The binder covered a largely helical, hydrophobic surface of its target, a YiaAB two helix domain-containing protein from Bacteroidota. Aromatic and aliphatic side chains lay among small glycines and serines there, with charged residues at the margins. Every structure and effect described here came from a computed prediction of the interface, and none was measured.

Target sequence: MDTNNIYEGSNTKAFFNLAWISFGISFVGTMIGIYILEVSLPAKGFFLMSYLFSVSSCFTVAKVVRDKQEAERIIRKVEKAKTEKMINDYVSSEAN

The starting design, a 64-residue minibinder: PSQAEKIEFLLSFIRLGRSAARDIIAGLEADGDDNSELIAALQFHVETADTMEAILEAELAAEN

Predicted complex (target, then binder):
């Protein structure tokens, strides 16, 4: 049974999440690889610092983006609740 | 394990991370949200991985 709506939506989100998981696995594997690799200390330091910086930047920015999206959801929920409360208060005062 | 095997191990994970970063970029571009900062960070990672791969491939060639 081909359910394109379910398959497409679930498949795209799953691939995106899988990509992030793969990125994390790659980070761990690369750290191990740099540790075991027998190269000069300055070269090892360059690899380590460059890789850590790029990965750290990716995760830091990703966290900021997710926190911003979550904050916007909370703000919209608060505004909706506040609007409903003002409407209820207004209706109540009129019924008075 | 030989130095060549250690280099191949490291290359495998670098290539995995680069591929993953490119997949994440593609998903972010399809999303349509303002993700330019995250895409730029991921592109920087891809460039870093390309540099590391080039160095390691040269080392592997020297080992063979």
């Amino acid at each position: 049974m081909d359910t394109n709506n379910i398959y497409e939506g679930s498949n795209t989100k799953a691939f995106f999440n899988l990509a992030w998981i793969s990125f994390g696995i790659s980070f761990v594997g690369t750290m191990i690889g740099i540790y075991i690799l027998e190269v000069s200390l300055p070269a090892k330091g360059f690899f380590l610092m460059s890789y850590l910086f790029s990965v750290s930047s990716c995760f830091t920015v990703a966290k900021v983006v997710r926190d911003k999206q979550e904050a916007e959801r909370i703000i919209r929920k608060v505004e909706k609740a506040k609007t409903e409360k003002m409407i209820n208060d207004y209706v109540s005062s009129e019924a008075n | 394990p030989s130095q060549a095997e250690k280099i191949e191990f490291l290359l495998s994970f670098i290539r995995l991370g680069r591929s993953a970063a490119r997949d994440i970029i593609a998903g972010l571009e399809a999303d349509g949200d303002d993700n330019s900062e995250l895409i730029a960070a991921l592109q920087f990672h891809v460039e870093t991985a390309d540099t590391m791969e080039a160095i390691l491939e040269a080392e592997l060639a020297a080992e063979n």

Binder helix 1 ran along the target from E38 to F16, while helix 2 covered the stretch from F47 to A62. Each variant was made from the best design at the time, called the parent, and substitutions always refer to the binder.

## Variant 1

In the G17H/D23L/A41T/H45I variant, the binder's predicted hold on the target was weaker. In the parent, binder H45 had lain against target F23 and Y51 and hydrogen-bonded to S54, while the backbone of binder G17 bonded to target S26. Isoleucine cannot make the histidine's hydrogen bond, and a ring at 17 may have crowded a close approach, but the variant could not be placed reliably.

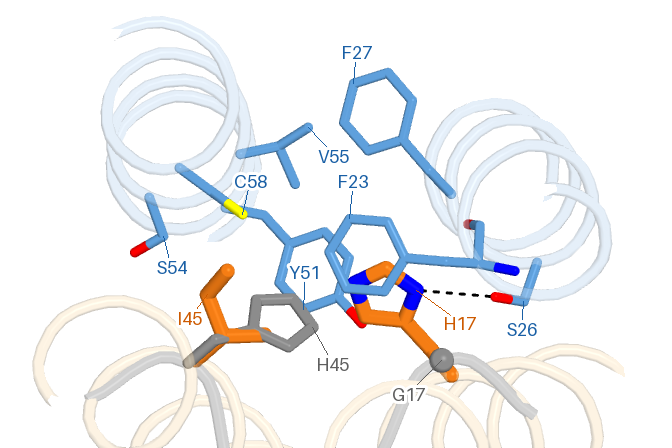
H45I and G17H near target F23, S26, Y51 and S54, with old side chains in gray, new ones in orange and target residues in blue. Throughout, dashed lines are the polar contacts of just the one model drawn; a bond that most other predictions lack is treated as absent in the text.

## Variant 2

The F9L/I14V/I24L/L38M variant was expected to bind less strongly. Binder F9 had rested on target I32 and G33, whereas leucine found no stable partner. Binder L24 kept the contacts of isoleucine, and M38 added target C58, so the lost ring at 9 was a plausible, though unisolated, cause.

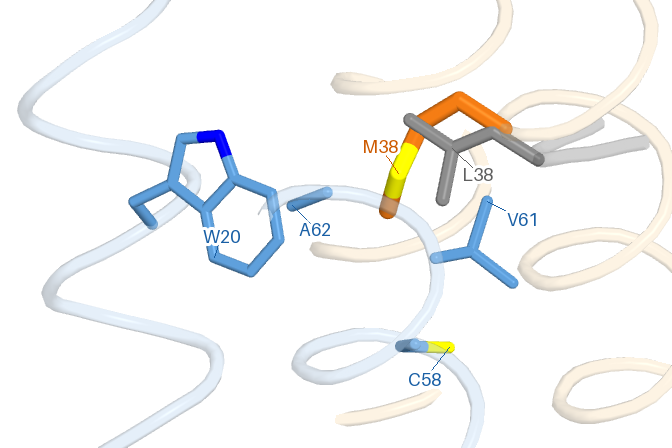
L38M beside target W20, C58, V61 and A62.

## Variant 3

F13E/L16Y/V46I/E59R against the parent gave a predicted binding advantage to the variant. Binder Y16 kept leucine's contact with target S26 and also reached S22, packing against it and forming a hydrogen bond, as suits a ring tipped with a hydroxyl. Binder R59 newly met target V39, E13 retained phenylalanine's contacts, and I46 stayed off the interface. All four substitutions were carried forward.

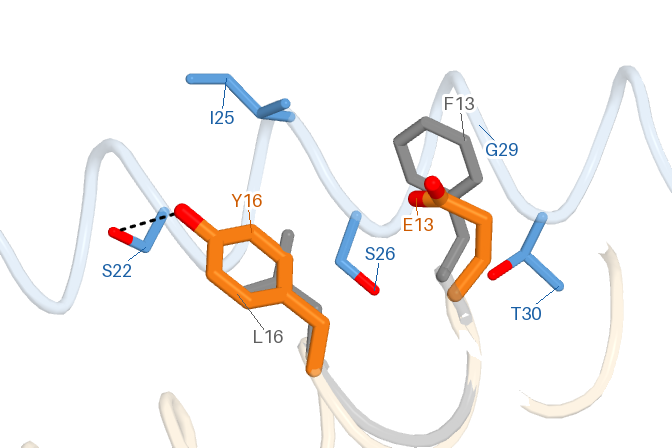
F13E and L16Y with target S22, S26 and G29.

## Variant 4

With L10I/G17Y/M52L/R59Q, modelled binding deteriorated sharply versus the parent. Binder L10 had covered target T30, G33 and I34, and binder M52 had lain on target F47 and Y51. No dependable complex emerged, perhaps because tyrosine needed room that the glycine site at 17 lacked.

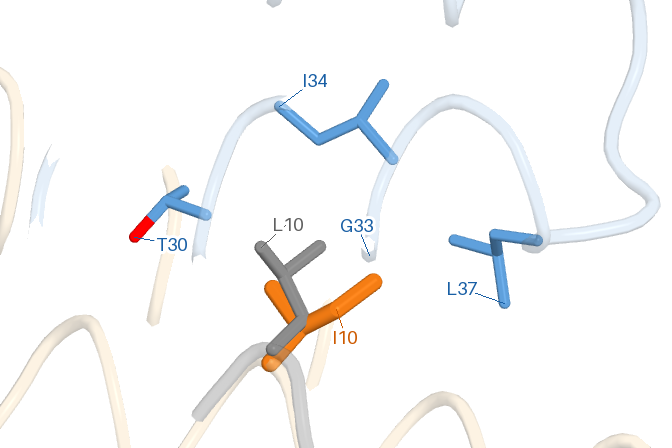
L10I among target T30, G33, I34 and L37.

## Variant 5

In the E13G/D23E/L38R/L42V variant, the computed hold was much weaker. Binder G13 lost the packing on target G29, and the backbone hydrogen bonds to target S26 disappeared. Binder R38 traded target W20 for V65, bringing a charge to a nonpolar patch that probably compensated poorly for its lost water.

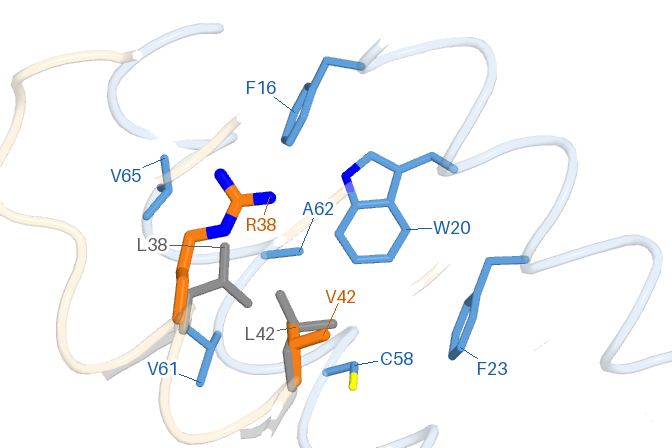
L38R and L42V near target W20, C58, V61 and V65.

## Variant 6

The K6V/L10F/E13D/A21E variant was predicted to bind far less strongly, and its placement was uncertain. Valine could not keep the salt bridge from binder K6 to target E38. A21E put an acid where alanine had fitted against target F23, another possible cost.

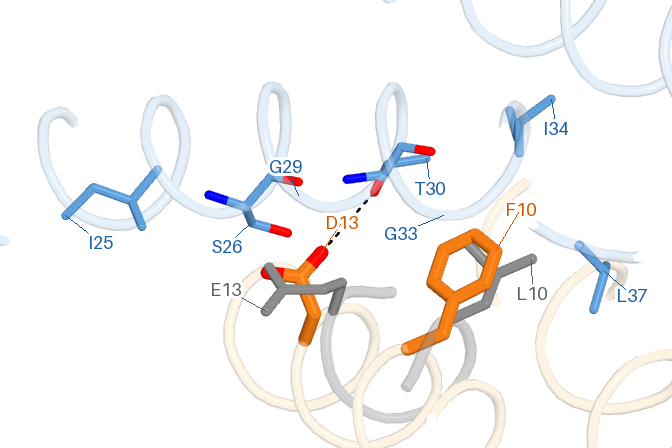
E13D and L10F with target S26, G29, T30 and G33.

## Variant 7

Comparing K6G/Y16H/H45Y with the parent gave the parent a large predicted advantage. The substitutions removed the lysine paired with target E38 and replaced the hydrogen-bond partners of target S22 and S54. Tyrosine may have been too long for position 45, but there was no reliable structure to check.

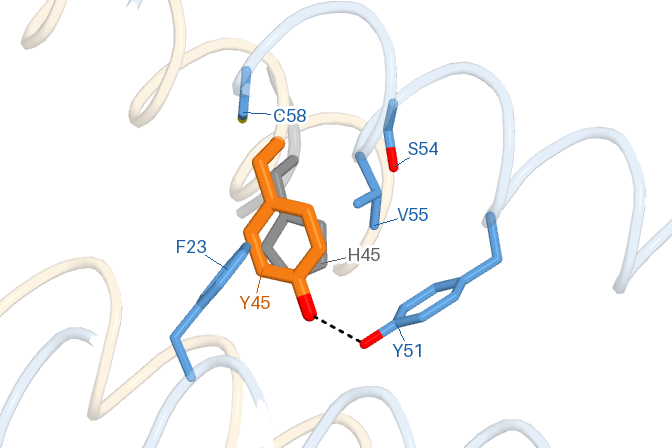
H45Y beside target F23, Y51 and S54.

## Variant 8

With Y16H/D23Y/N35Y, computed binding held about steady, and the parent was kept. Binder H16 lost target S22 and binder Y23 lost target F15, while Y35 in the binder's loop kept a hydrogen bond to target Q69 and added V65. Tolerance of Y16H here suggested that K6G or H45Y mattered more in variant 7.

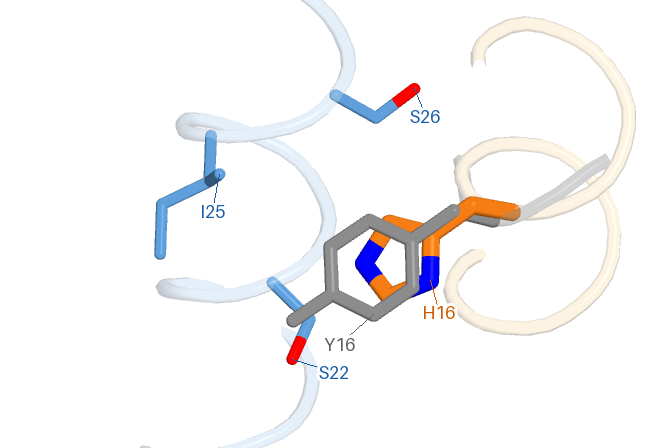
Y16H with target S22, I25 and S26.

## Variant 9

In the I14Q/A21F/D34Y/M52L variant, the expected hold was much weaker, with no trustworthy bound arrangement. Phenylalanine at binder position 21 may have collided with target F23, and branched leucine may have fitted target F47 and Y51 less well than flexible methionine. M52L also appeared in variant 4, but never alone.

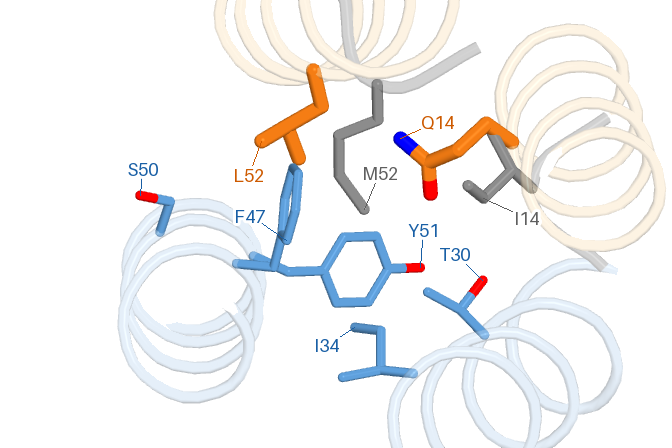
M52L and I14Q near target T30, I34, F47 and Y51.

## Variant 10

The I14T/E37A/L38I variant was modelled as binding less strongly. Binder positions 14 and 37 only grazed the target before and after. Binder I38 kept target V61 and A62 but exchanged W20 for V65, suggesting that shape mattered here as well as hydrophobicity.

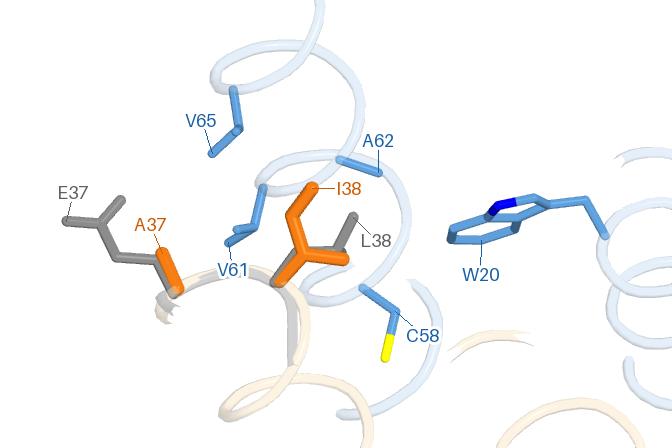
L38I and E37A with target W20, V61, A62 and V65.

## Variant 11

I24T/E37Q/L42Q/M52F against the parent left a large computed advantage with the parent. Binder I24 had nestled among target F16, A19, W20 and F23, and binder L42 had touched target C58. Making both polar probably weakened this packing, and F52 may have crowded target F47 and Y51, although the new contacts could not be established.

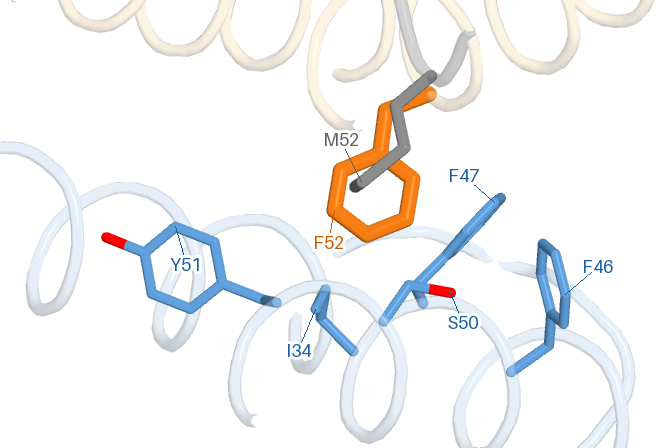
M52F beside target I34, F47 and Y51.

## Variant 12

With L10T/Y16L/A41V/M52V, predicted binding stayed roughly level, and the parent remained. Binder T10 gave up packing on target T30 and I34 but hydrogen-bonded to the backbone of G33, which glycine leaves accessible. Binder V41 added target S57, while L16 lost target S22 and V52 lost target Y51. Gains and losses may have cancelled.

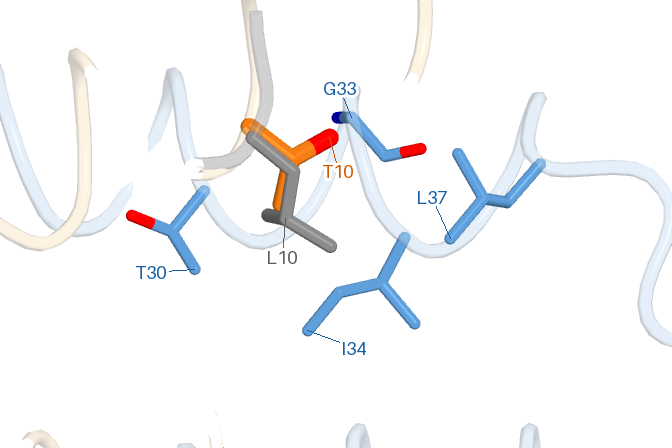
L10T with target T30, G33 and I34.

## Variant 13

In the I7W/A20F/F44L/R59V variant, the modelled hold was far weaker. Binder L44 and V59 lost their target contacts, although W7 gained target L37 and V39. Binder F20 still faced target S22 and F23, but neighbouring binder Y16 lost its grip on S22, suggesting that the added bulk disturbed the local fit.

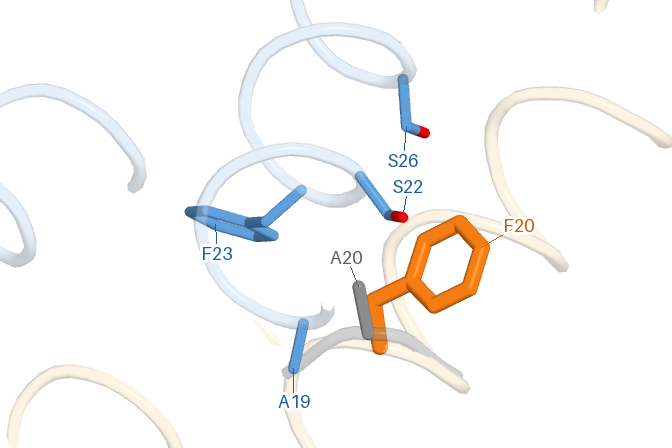
A20F against target A19, S22, F23 and S26.

## Variant 14

The L10Q/Y16R/D23Y/R59Y variant was expected to bind less strongly. Binder Q10 lost target T30 without gaining the backbone bond that threonine had made, and binder R16 lost target S22. These losses apparently outweighed new packing from binder Y59 to target F47.

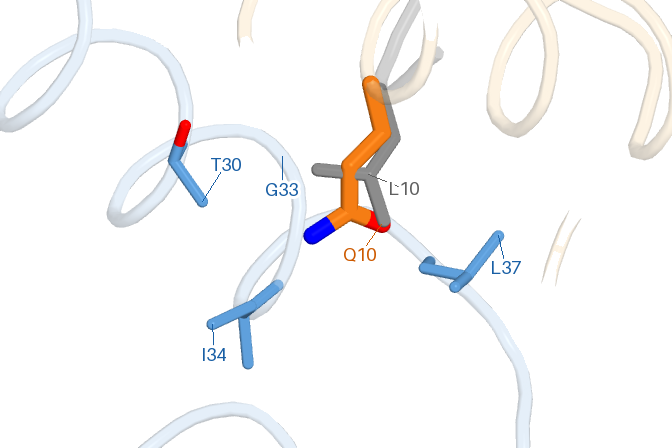
L10Q near target T30, G33 and I34.

## Variant 15

Comparing Q3R/L10T/E37L/L42F with the parent gave the variant the predicted advantage. Binder F42 kept leucine's contact with target C58 and extended to W20 and F23, placing a ring among rings. Binder L37 settled on target V61, R3 formed a salt bridge with target E38, and T10 again bonded to the backbone of target G33. Together these gains seemed to outweigh the loss of backbone bonds to target S26 and of binder L38's contact with target W20. This variant became the parent.

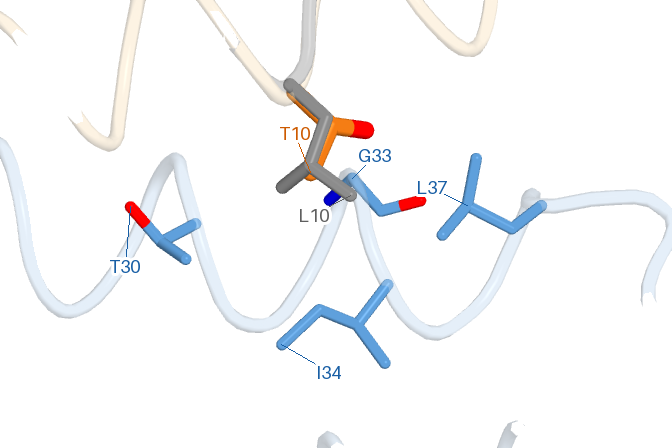
L10T beside target G33 and L37.

## Variant 16

With D23N/L38E/A41V/F42M, computed binding deteriorated greatly. Binder M42 no longer reached target F23, and the new glutamate at binder position 38 lost target A62 and lay against nonpolar V61 and V65. Contacts from the binder's loop to target Q69 were lost too. As in variant 5, a charge at 38 was a likely contributor.

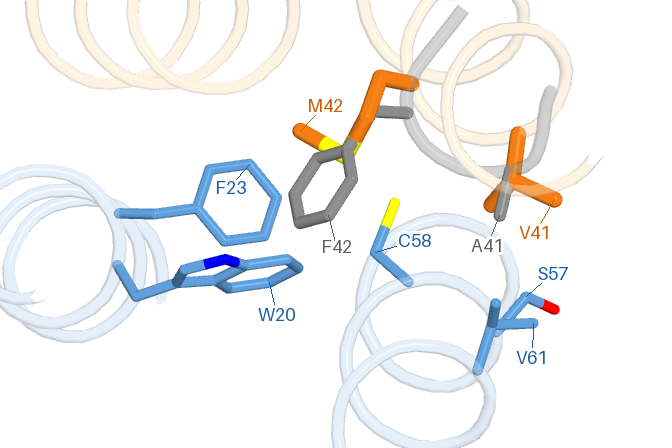
A41V and F42M with target W20, F23, S57 and C58.

## Variant 17

In the D33E/F44S/R59D variant, the predicted hold was stronger, and all three substitutions were kept. Binder E33, a methylene longer than aspartate, stayed on target Q69 and formed a salt bridge with R73, while binder L37 added target V65. However, binder S44 gave up target F53 and S54, D59 only brushed target V39, and R3 exchanged its salt bridge for a bond to the backbone of target E38. The new ion pair may have helped, but the contacts only partly explained the gain.

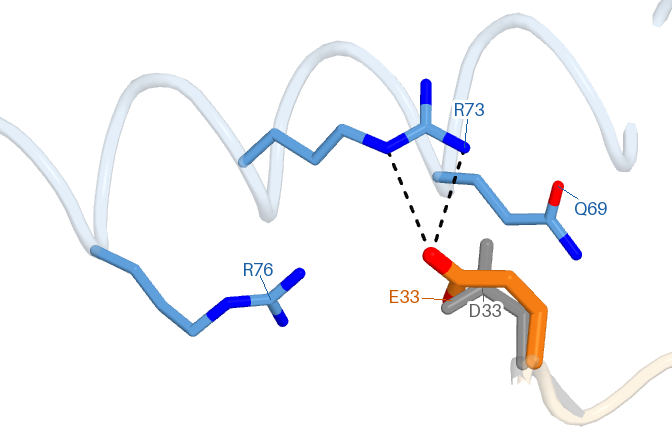
D33E near target Q69, R73 and R76.

## Variant 18

The G17S/E33V/L38E/T48S variant was predicted to bind far less strongly and could not be positioned with confidence. It removed the acid paired with target R73, put a charge at the site facing target V61 and A62, and trimmed the threonine that had met target S50 and S54. It also enlarged binder G17, and any of these changes could have contributed.

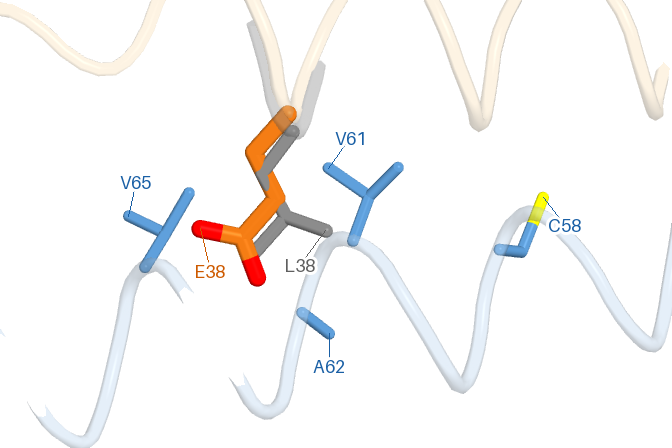
L38E beside target C58, V61, A62 and V65.

## What the target asked of a binder

The best design was variant 17, which accumulated the changes of variants 3, 15 and 17. Its interface was modelled with confidence, and its predicted binding was far better than at the start.

Final sequence: PSRAEKIEFTLSEIRYGRSAARDIIAGLEADGEDNSLLIAAFQSHIETADTMEAILEADLAAEN

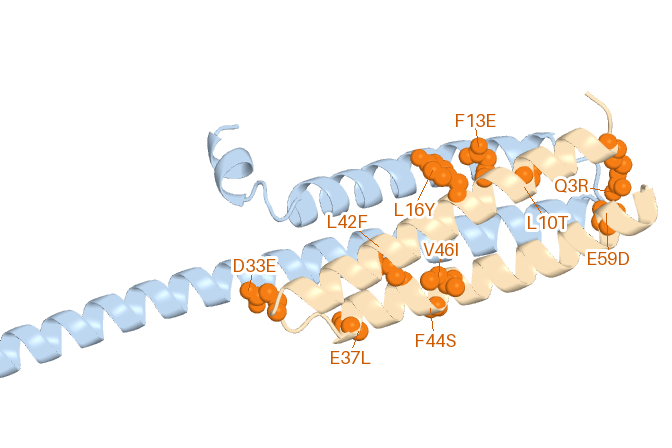
The final complex, with the target in pale blue, the binder in pale orange and side chains that differ from the start as orange spheres.

Because substitutions came in groups, preferences at single positions remained inferences. The predictions favored a hydrophobic core: binder I24 and aromatic F42 on target W20 and F23, leucines at binder positions 37 and 38 over target V61, A62 and V65, and binder M52, I55 and L56 around target F47. Within that core they favored keeping binder H45, which combined ring packing with a hydrogen bond to target S54.

They also favored polar side chains with a partner in reach: binder K6 at target E38, binder E33 at target R73, and threonine at 10 beside the backbone of target G33. Binder Y16 suited target S22 but could be replaced in some combinations, and the ring at 44 was dispensable.

The predictions argued against enlarging binder G17, A20 or A21, placing a charge at 38, or making 24 and 42 polar. Overall, they favored small residues where the helices approached closely, fitted nonpolar side chains through the middle, and complementary charges at the ends.